# A nanobody at the helix and loop surface of carboxypeptidase Z

An aspartate lodged between an isoleucine and a methionine was the most distinctive residue of this site on human carboxypeptidase Z (CPZ). It put a negative charge in a loop beside helices rich in nonpolar side chains.

Target sequence: NPAGECHRPPAADSATCVDLQLRTCSDAAYNHTTFPNLLQHRSWEVVEASSEYILLSVLHQLLEGQCNPDLRLLGCAVLAPRCEGGWVRRPCRHICEGLREVCQPAFDAIDMAWPYFLDCHRYFTREDEGCYDP

Starting nanobody (VHH): QVQLQESGGGLVQPGGSLRLSCAASGFTFDDYGMSWVRQAPGEGREWVSSISSSGGHTFYADSVKGRFTIARDNVKNTLYLLMDSLKSDDTAVYYCAKPHSKRRWFPYDYWGQGTQVTVSS

Here is the predicted structure of the unmutated complex.
């Protein structure tokens, strides 16, 4: 975008930061998020009914406590991304990649694939692009 | 096409038992892990239990561990939920759910119409 030194908050007509209201994510290091989230859910009702949120809410039980809370908080950054000053901050890709490497044995032990909504290249950005560590 | 039909719900007293069934068709049943999810009036959907494609791994929500048993019959293409020691908090519509992928994970793309379980004294 050659006009484009303008790094504005999301330019969507309704983009605003709202209170984070997911019980599963209540211990996140931030208190505000935005809609749509990184999976394009547009309301808390849609998020709470989604398979992604359901899986996220029970990961600790499936993995017998392994990778908790880091993996849960990584998922929170996808379903309720950090919103700061009208700006959405994406979680860092290297955090996702590191967690996948460490946690993959726990998923293998129960014959479960890495969650598709935690794709490190699709939802997570590089450190030099201004990401944050969840 | 994928079809899932739940049955076996009903009205029971606290402490009672029910067996839910889910008849599956339109896909290769034994290639997929399956789940039970429930929804009480005015609440979001709550995961209850999951079982691997072969039946070798079973998983339960903390709220139902020790009281519910998930099982499957891959010859009859049927998923079961055996519910014992039922409590009023178990009142909900129970859905059988199939994931999108053949791998054992939780994204639920298909589910049935549900079967009502009501626990009241």
């Amino acid at each position: 975008n050659p006009a484009g030194e303008c790094h504005r908050p999301p330019a969507a007509d309704s983009a605003t930061c709202v209170d984070l209201q997911l019980r599963t994510c209540s211990d996140a290091a931030y208190n505000h998020t935005t809609f749509p989230n990184l999976l394009q859910h547009r309301s808390w009702e849609v998020v709470e009914a989604s398979s992604e949120y359901i899986l996220l809410s029970v990961l600790h039980q499936l993995l017998e406590g392994q990778c908790n809370p880091d993996l849960r908080l990584l998922g929170c950054a996808v379903l309720a991304p950090r919103c700061e000053g009208g700006w959405v901050r994406r979680p860092c890709r290297h955090i996702c990649e590191g967690l996948r490497e460490v946690c993959q044995p726990a998923f293998d032990a129960i014959d479960m694939a890495w969650p598709y909504f935690l794709d490190c290249h699709r939802y997570f950005t590089r450190e030099d692009e201004g990401c944050y560590d969840p | 096409q994928v079809q899932l039909q739940e049955s076996g719900g009903g009205l029971v007293q606290p402490g009672g038992s029910l067996r839910l069934s889910c008849a599956a068709s339109g896909f290769t049943f034994d290639d997929y892990g399956m789940s039970w999810v429930r929804q009480a009036p005015g609440e979001g959907r709550e995961w209850v239990s999951s079982i691997s494609s072969s039946g070798g791994h079973t998983f339960y929500a903390d709220s139902v561990k020790g009281r519910f048993t998930i099982a499957r019959d891959n010859v009859k293409n049927t998923l079961y939920l055996l519910m014992d020691s039922l409590k009023s908090d178990d009142t909900a519509v129970y859905y059988c759910a199939k994931p999108h992928s053949k791998r054992r994970w939780f994204p639920y793309d298909y589910w049935g119409q549900g079967t009502q379980v009501t626990v009241s004294s």

The interfaces were generated computationally and their effects on binding predicted, so nothing here was measured. Residues are numbered sequentially along each chain, without an antibody numbering scheme. All mutations were in the binder, and each trial was built on and compared with the best variant so far, called the working design.

## Around the target's D111

The first trial, R103D, reversed a charge in CDR3. The starting nanobody could not be placed reliably on the target, so the arginine had no assignable partners. Carrying R103D, the binder was essentially unchanged in predicted binding. Its placement remained uncertain, leaving no contacts to interpret, and the mutation was dropped.

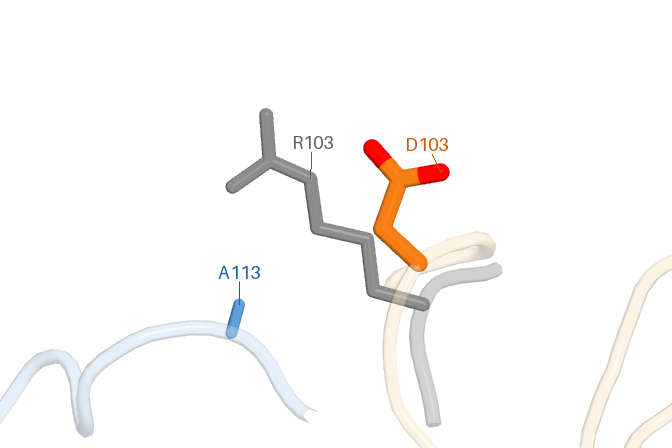
R103D near target A113, with the old side chain in gray, the new one in orange and the target in blue. Dashes in these pictures mark polar contacts in a single prediction; the discussion ignores those that don't recur across predictions.

The second trial combined F59W in CDR2 with R103G, again with no dependable picture of what the old residues touched. Predicted affinity rose sharply, and this became the working design. The complex now had a defined arrangement, with binder W59 lying against target I110 and D111, and binder G103 just grazing that aspartate. The larger ring may have supplied useful surface, or glycine may have relieved crowding in CDR3, but the trial could not separate the two.

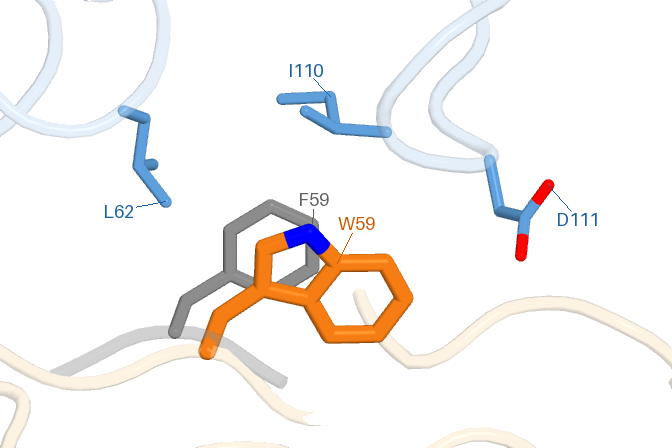
F59W with target L62, I110 and D111.

## CDR3 beside the target's S51 and Y116

Next came P107A, at a CDR3 proline that rested against target Y116. The variant was expected to be a far weaker binder than the working design, and was set aside. It no longer settled into a reliable position. Proline restricts the backbone as well as offering a compact nonpolar ring, so alanine may have cost both loop shape and packing.

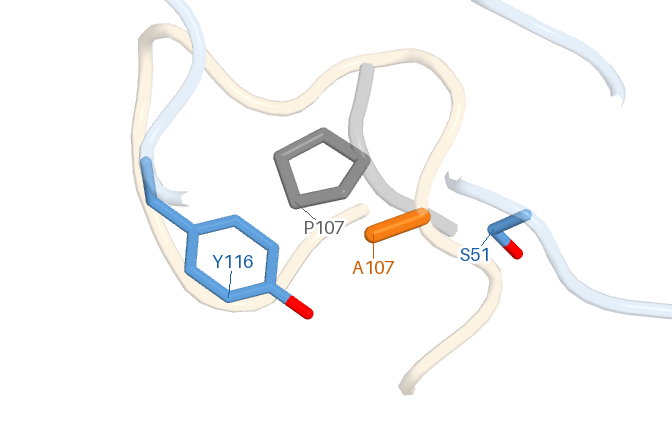
P107A with target S51 and Y116.

Y108S changed the neighbouring tyrosine, which only brushed target S51. With serine there, the binder was severely impaired in modelled binding, and the mutation was discarded. No trustworthy placement emerged. The loss of so light a contact hardly explained this, though the ring's bulk may have supported CDR3.

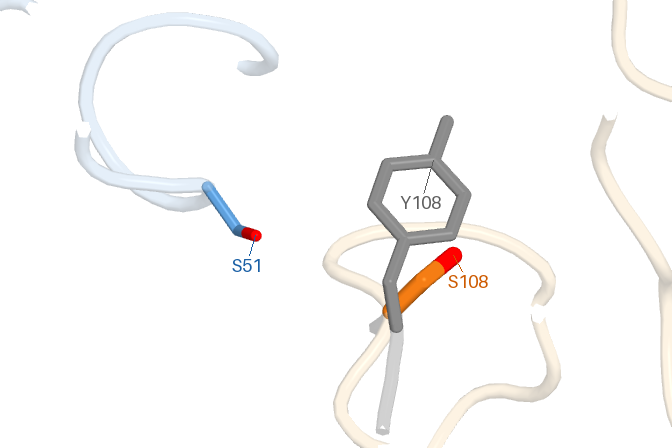
Y108S with target S51.

Y108W replaced the same tyrosine, with its glancing contact on target S51, by tryptophan. Computed affinity went up by a wide margin, and W108 joined W59 and G103 in the working design. The indole packed against both S51 and I54 of the target, although binder framework residue R45 lost a main-chain hydrogen bond to target E48. Together with the serine result, this suggested that the position rewarded a large aromatic group able to reach the helix.

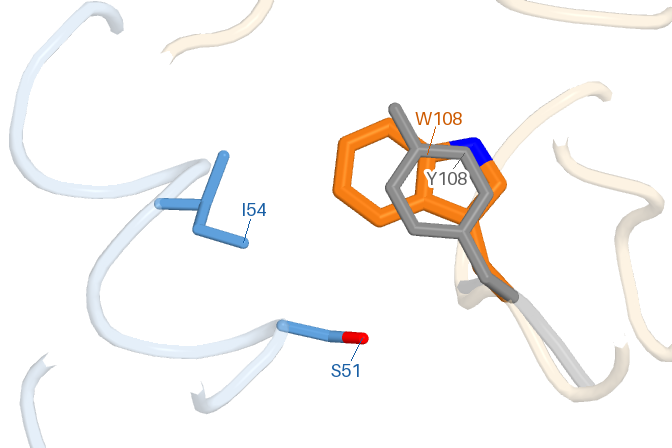
Y108W with target S51 and I54.

## The patch around the target's M112, and the CDR2 edge

The sixth trial paired H57D with F106V. Binder H57, in CDR2, had no consistent partner, whereas F106, in CDR3, nestled among target S51, L55, M112, Y116 and F117. The pair was predicted to bind much more weakly than the working design and was not kept.

Valine reached only target L55 and M112, and binder D57 sat close to the like charge of target D111. Elsewhere, binder R45, W47 and R104 gained contacts while W59, D62 and W108 lost some. Thinner packing and charge repulsion were both plausible causes, and neither was tested alone.

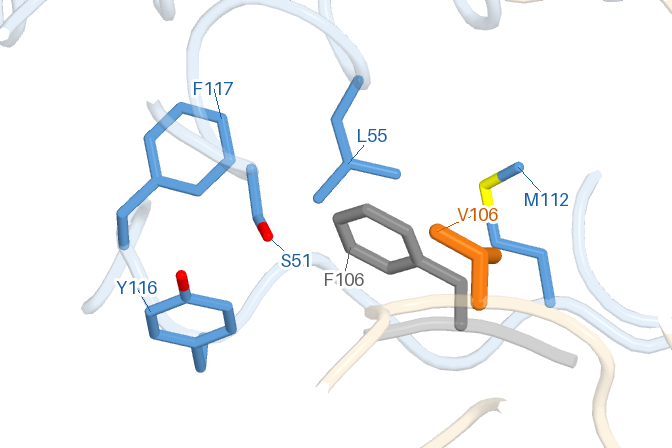
F106V with target S51, L55, M112, Y116 and F117.

W105F altered a CDR3 tryptophan that lay against target L62 and M112 and hydrogen-bonded to the backbone of target I110. Relative to the working design, predicted binding was greatly impaired, so tryptophan stayed. The variant could not be positioned with confidence. Phenylalanine is smaller and lacks the indole NH, so being aromatic was apparently not enough here.

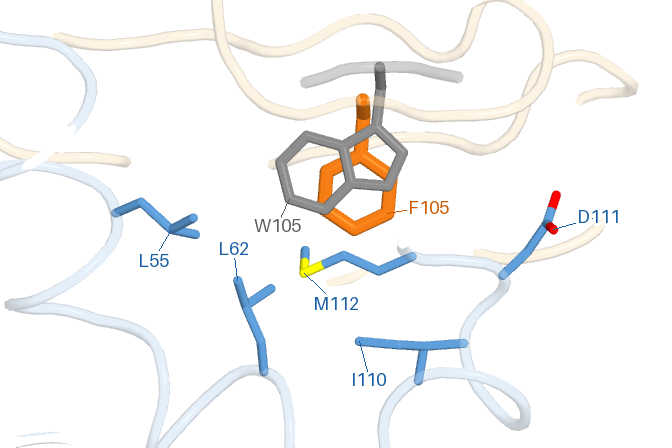
W105F with target L55, L62, I110, D111 and M112.

H57Q and F106Y revisited the binder's unpartnered histidine and the phenylalanine that bridged the target's helix and loop. Predicted affinity stayed about level, and the working design was retained. Binder Y106 kept the same packing partners and added a hydrogen bond to the backbone of target S51, while binder Q57 made one to the backbone of target A109. These bonds may only have repaid the cost of taking polar groups out of water, or the two mutations may have offset each other.

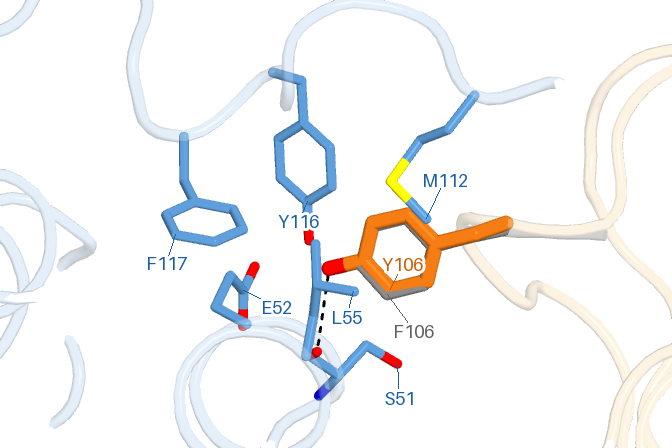
F106Y with target S51, E52, L55, M112, Y116 and F117.

P107A was then tried again, now with W108 beside it and the proline still leaning on target Y116. The result was expected to be a much weaker binder than the working design and was dropped. Once more there was no reliable placement, suggesting that the neighbouring tryptophan could not make up for what proline provided.

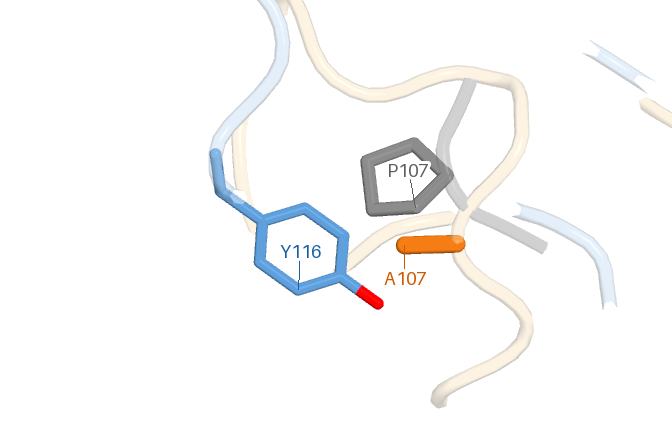
P107A with target Y116.

W105Q put a flexible amide in place of the indole that touched target L62, M112 and the I110 backbone. Carrying it, the binder was heavily impaired in computed binding, and the working design stood. The complex again lacked a dependable geometry. Glutamine can donate a hydrogen bond and phenylalanine offers a ring, yet neither sufficed, so the position probably depended on tryptophan's combination of size, shape and donor.

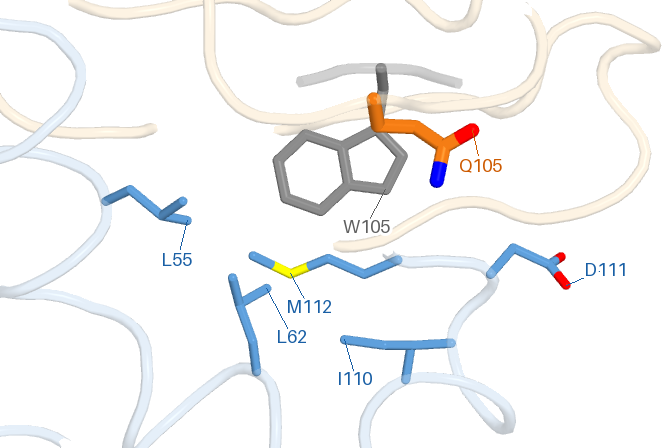
W105Q with target L55, L62, I110, D111 and M112.

## Along the target from A109 to F117

The eleventh trial combined H57R with R104Y. Binder H57 still had no stable contact, and R104, in CDR3, lay over target M112 and A113. Predicted affinity went up, and both mutations entered the working design.

Binder R57 formed a salt bridge with target D111 and a hydrogen bond to the backbone of target A109. Binder Y104 kept the old packing and extended it to target D111. A preference for positive charge at position 57 would fit the aspartate and glutamine trials too, but every mutation there came with a second one, so its share remained uncertain.

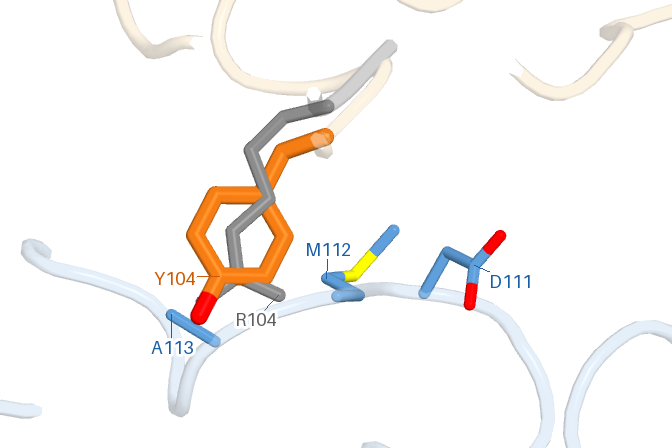
R104Y with target D111, M112 and A113.

Y104K with P107L changed the tyrosine covering target D111, M112 and A113 and the proline against target Y116. This variant was modelled as a far weaker binder than the working design and was not carried forward.

Leucine touched target S51, L55, Y116 and F117, but lysine merely skimmed target Y116, and the nanobody shifted. Binder W47, W59 and G103 found new contacts, while R57 lost its salt bridge, W59 its packing on target D111, and D62 its packing on target Q61. Either mutation could have disturbed the fit along the loop.

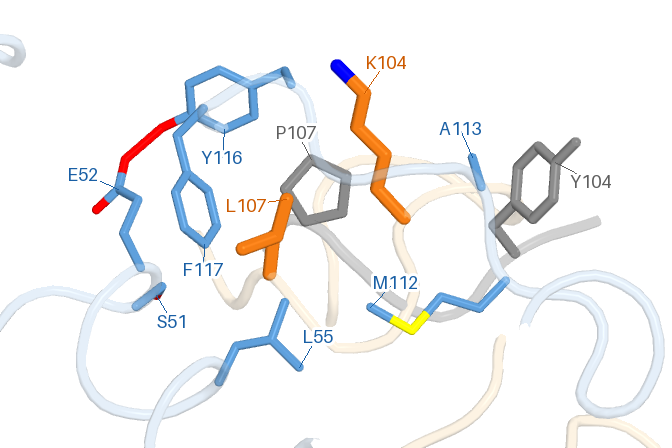
P107L and Y104K with target S51, E52, L55, M112, A113, Y116 and F117.

P107W, made alone, exchanged the proline on target Y116 for a much larger ring. Predicted binding was greatly impaired against the working design, and proline stayed. Tryptophan contacted target S51 and Y116, and binder W47, W59 and G103 made the same gains as in the preceding trial. However, target D111 lost its salt bridge to binder R57 and its packing against W59 and Y104. Since smaller and larger replacements both fared badly, proline's backbone geometry probably mattered more than contact area.

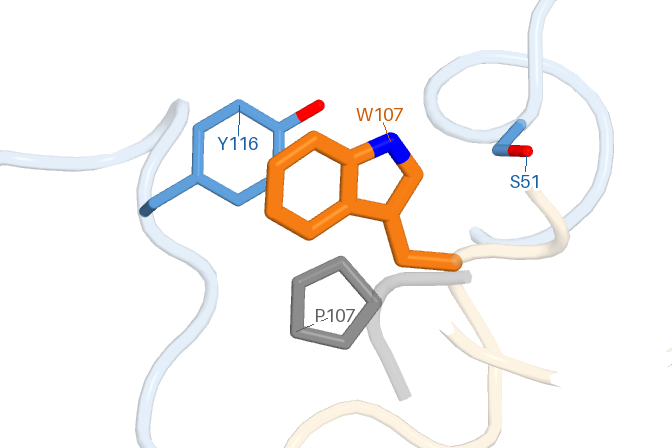
P107W with target S51 and Y116.

S52R and W59Q were both in CDR2, where the serine lightly touched target D111 and the tryptophan covered target I110 and D111. Computed affinity fell steeply, and the pair was rejected. Binder R52 formed a salt bridge with target D111, but binder R57 lost its own, along with its hydrogen bond to target A109. Binder Q59 lay against target L62, and framework contacts rearranged, including a new salt bridge from binder E43 to target R23. Loss of the indole or competition between the arginines could have been responsible.

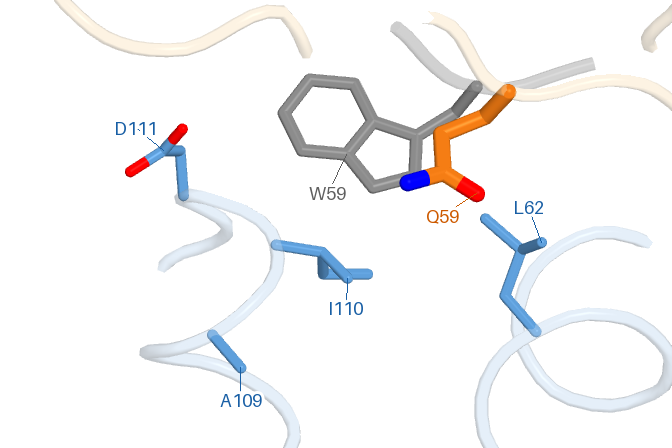
W59Q with target L62, A109, I110 and D111.

## The whole interface

The best design came from the eleventh trial and carried H57R, F59W, R103G, R104Y and Y108W. It was predicted to bind far better than the start, with a confidently modelled interface.

Final sequence: QVQLQESGGGLVQPGGSLRLSCAASGFTFDDYGMSWVRQAPGEGREWVSSISSSGGRTWYADSVKGRFTIARDNVKNTLYLLMDSLKSDDTAVYYCAKPHSKGYWFPWDYWGQGTQVTVSS

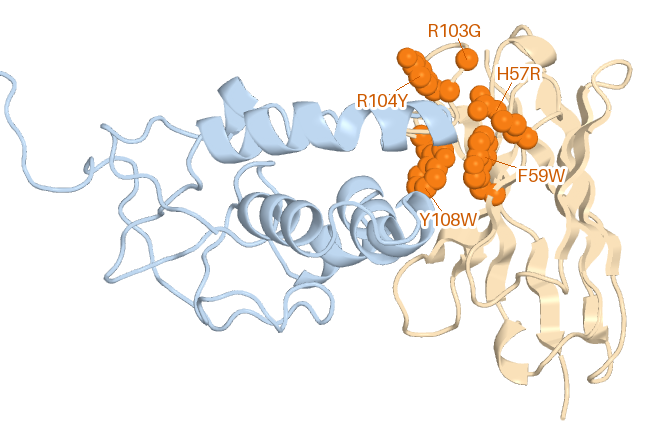
The final complex, with the target in pale blue, the binder in pale orange and the side chains that differ from the start as orange spheres.

The predictions favored an aromatic CDR3 spanning the target's helices and loop. Binder W105 covered target L62 and M112 and bonded to the I110 backbone, F106 filled the patch from target L55 to F117, and W108 reached target S51 and I54. Proline was preferred at binder position 107, and tyrosine appeared tolerable at 106. From the binder framework, R45 met target I54, W47 met V58 and L62, and D62 met Q61, though none of these was varied.

Around target D111, the favored binder had arginine at 57, aromatic rings at 59 and 104, and glycine at 103, all on evidence from paired mutations. The predictions argued against shrinking binder residues 105 or 108 and against replacing P107. Less directly, they disfavored giving up the rings at 59, 104 or 106, placing an acid at 57, or adding a second arginine at 52. Contacts gained elsewhere did not rescue any variant that loosened the packing around target D111.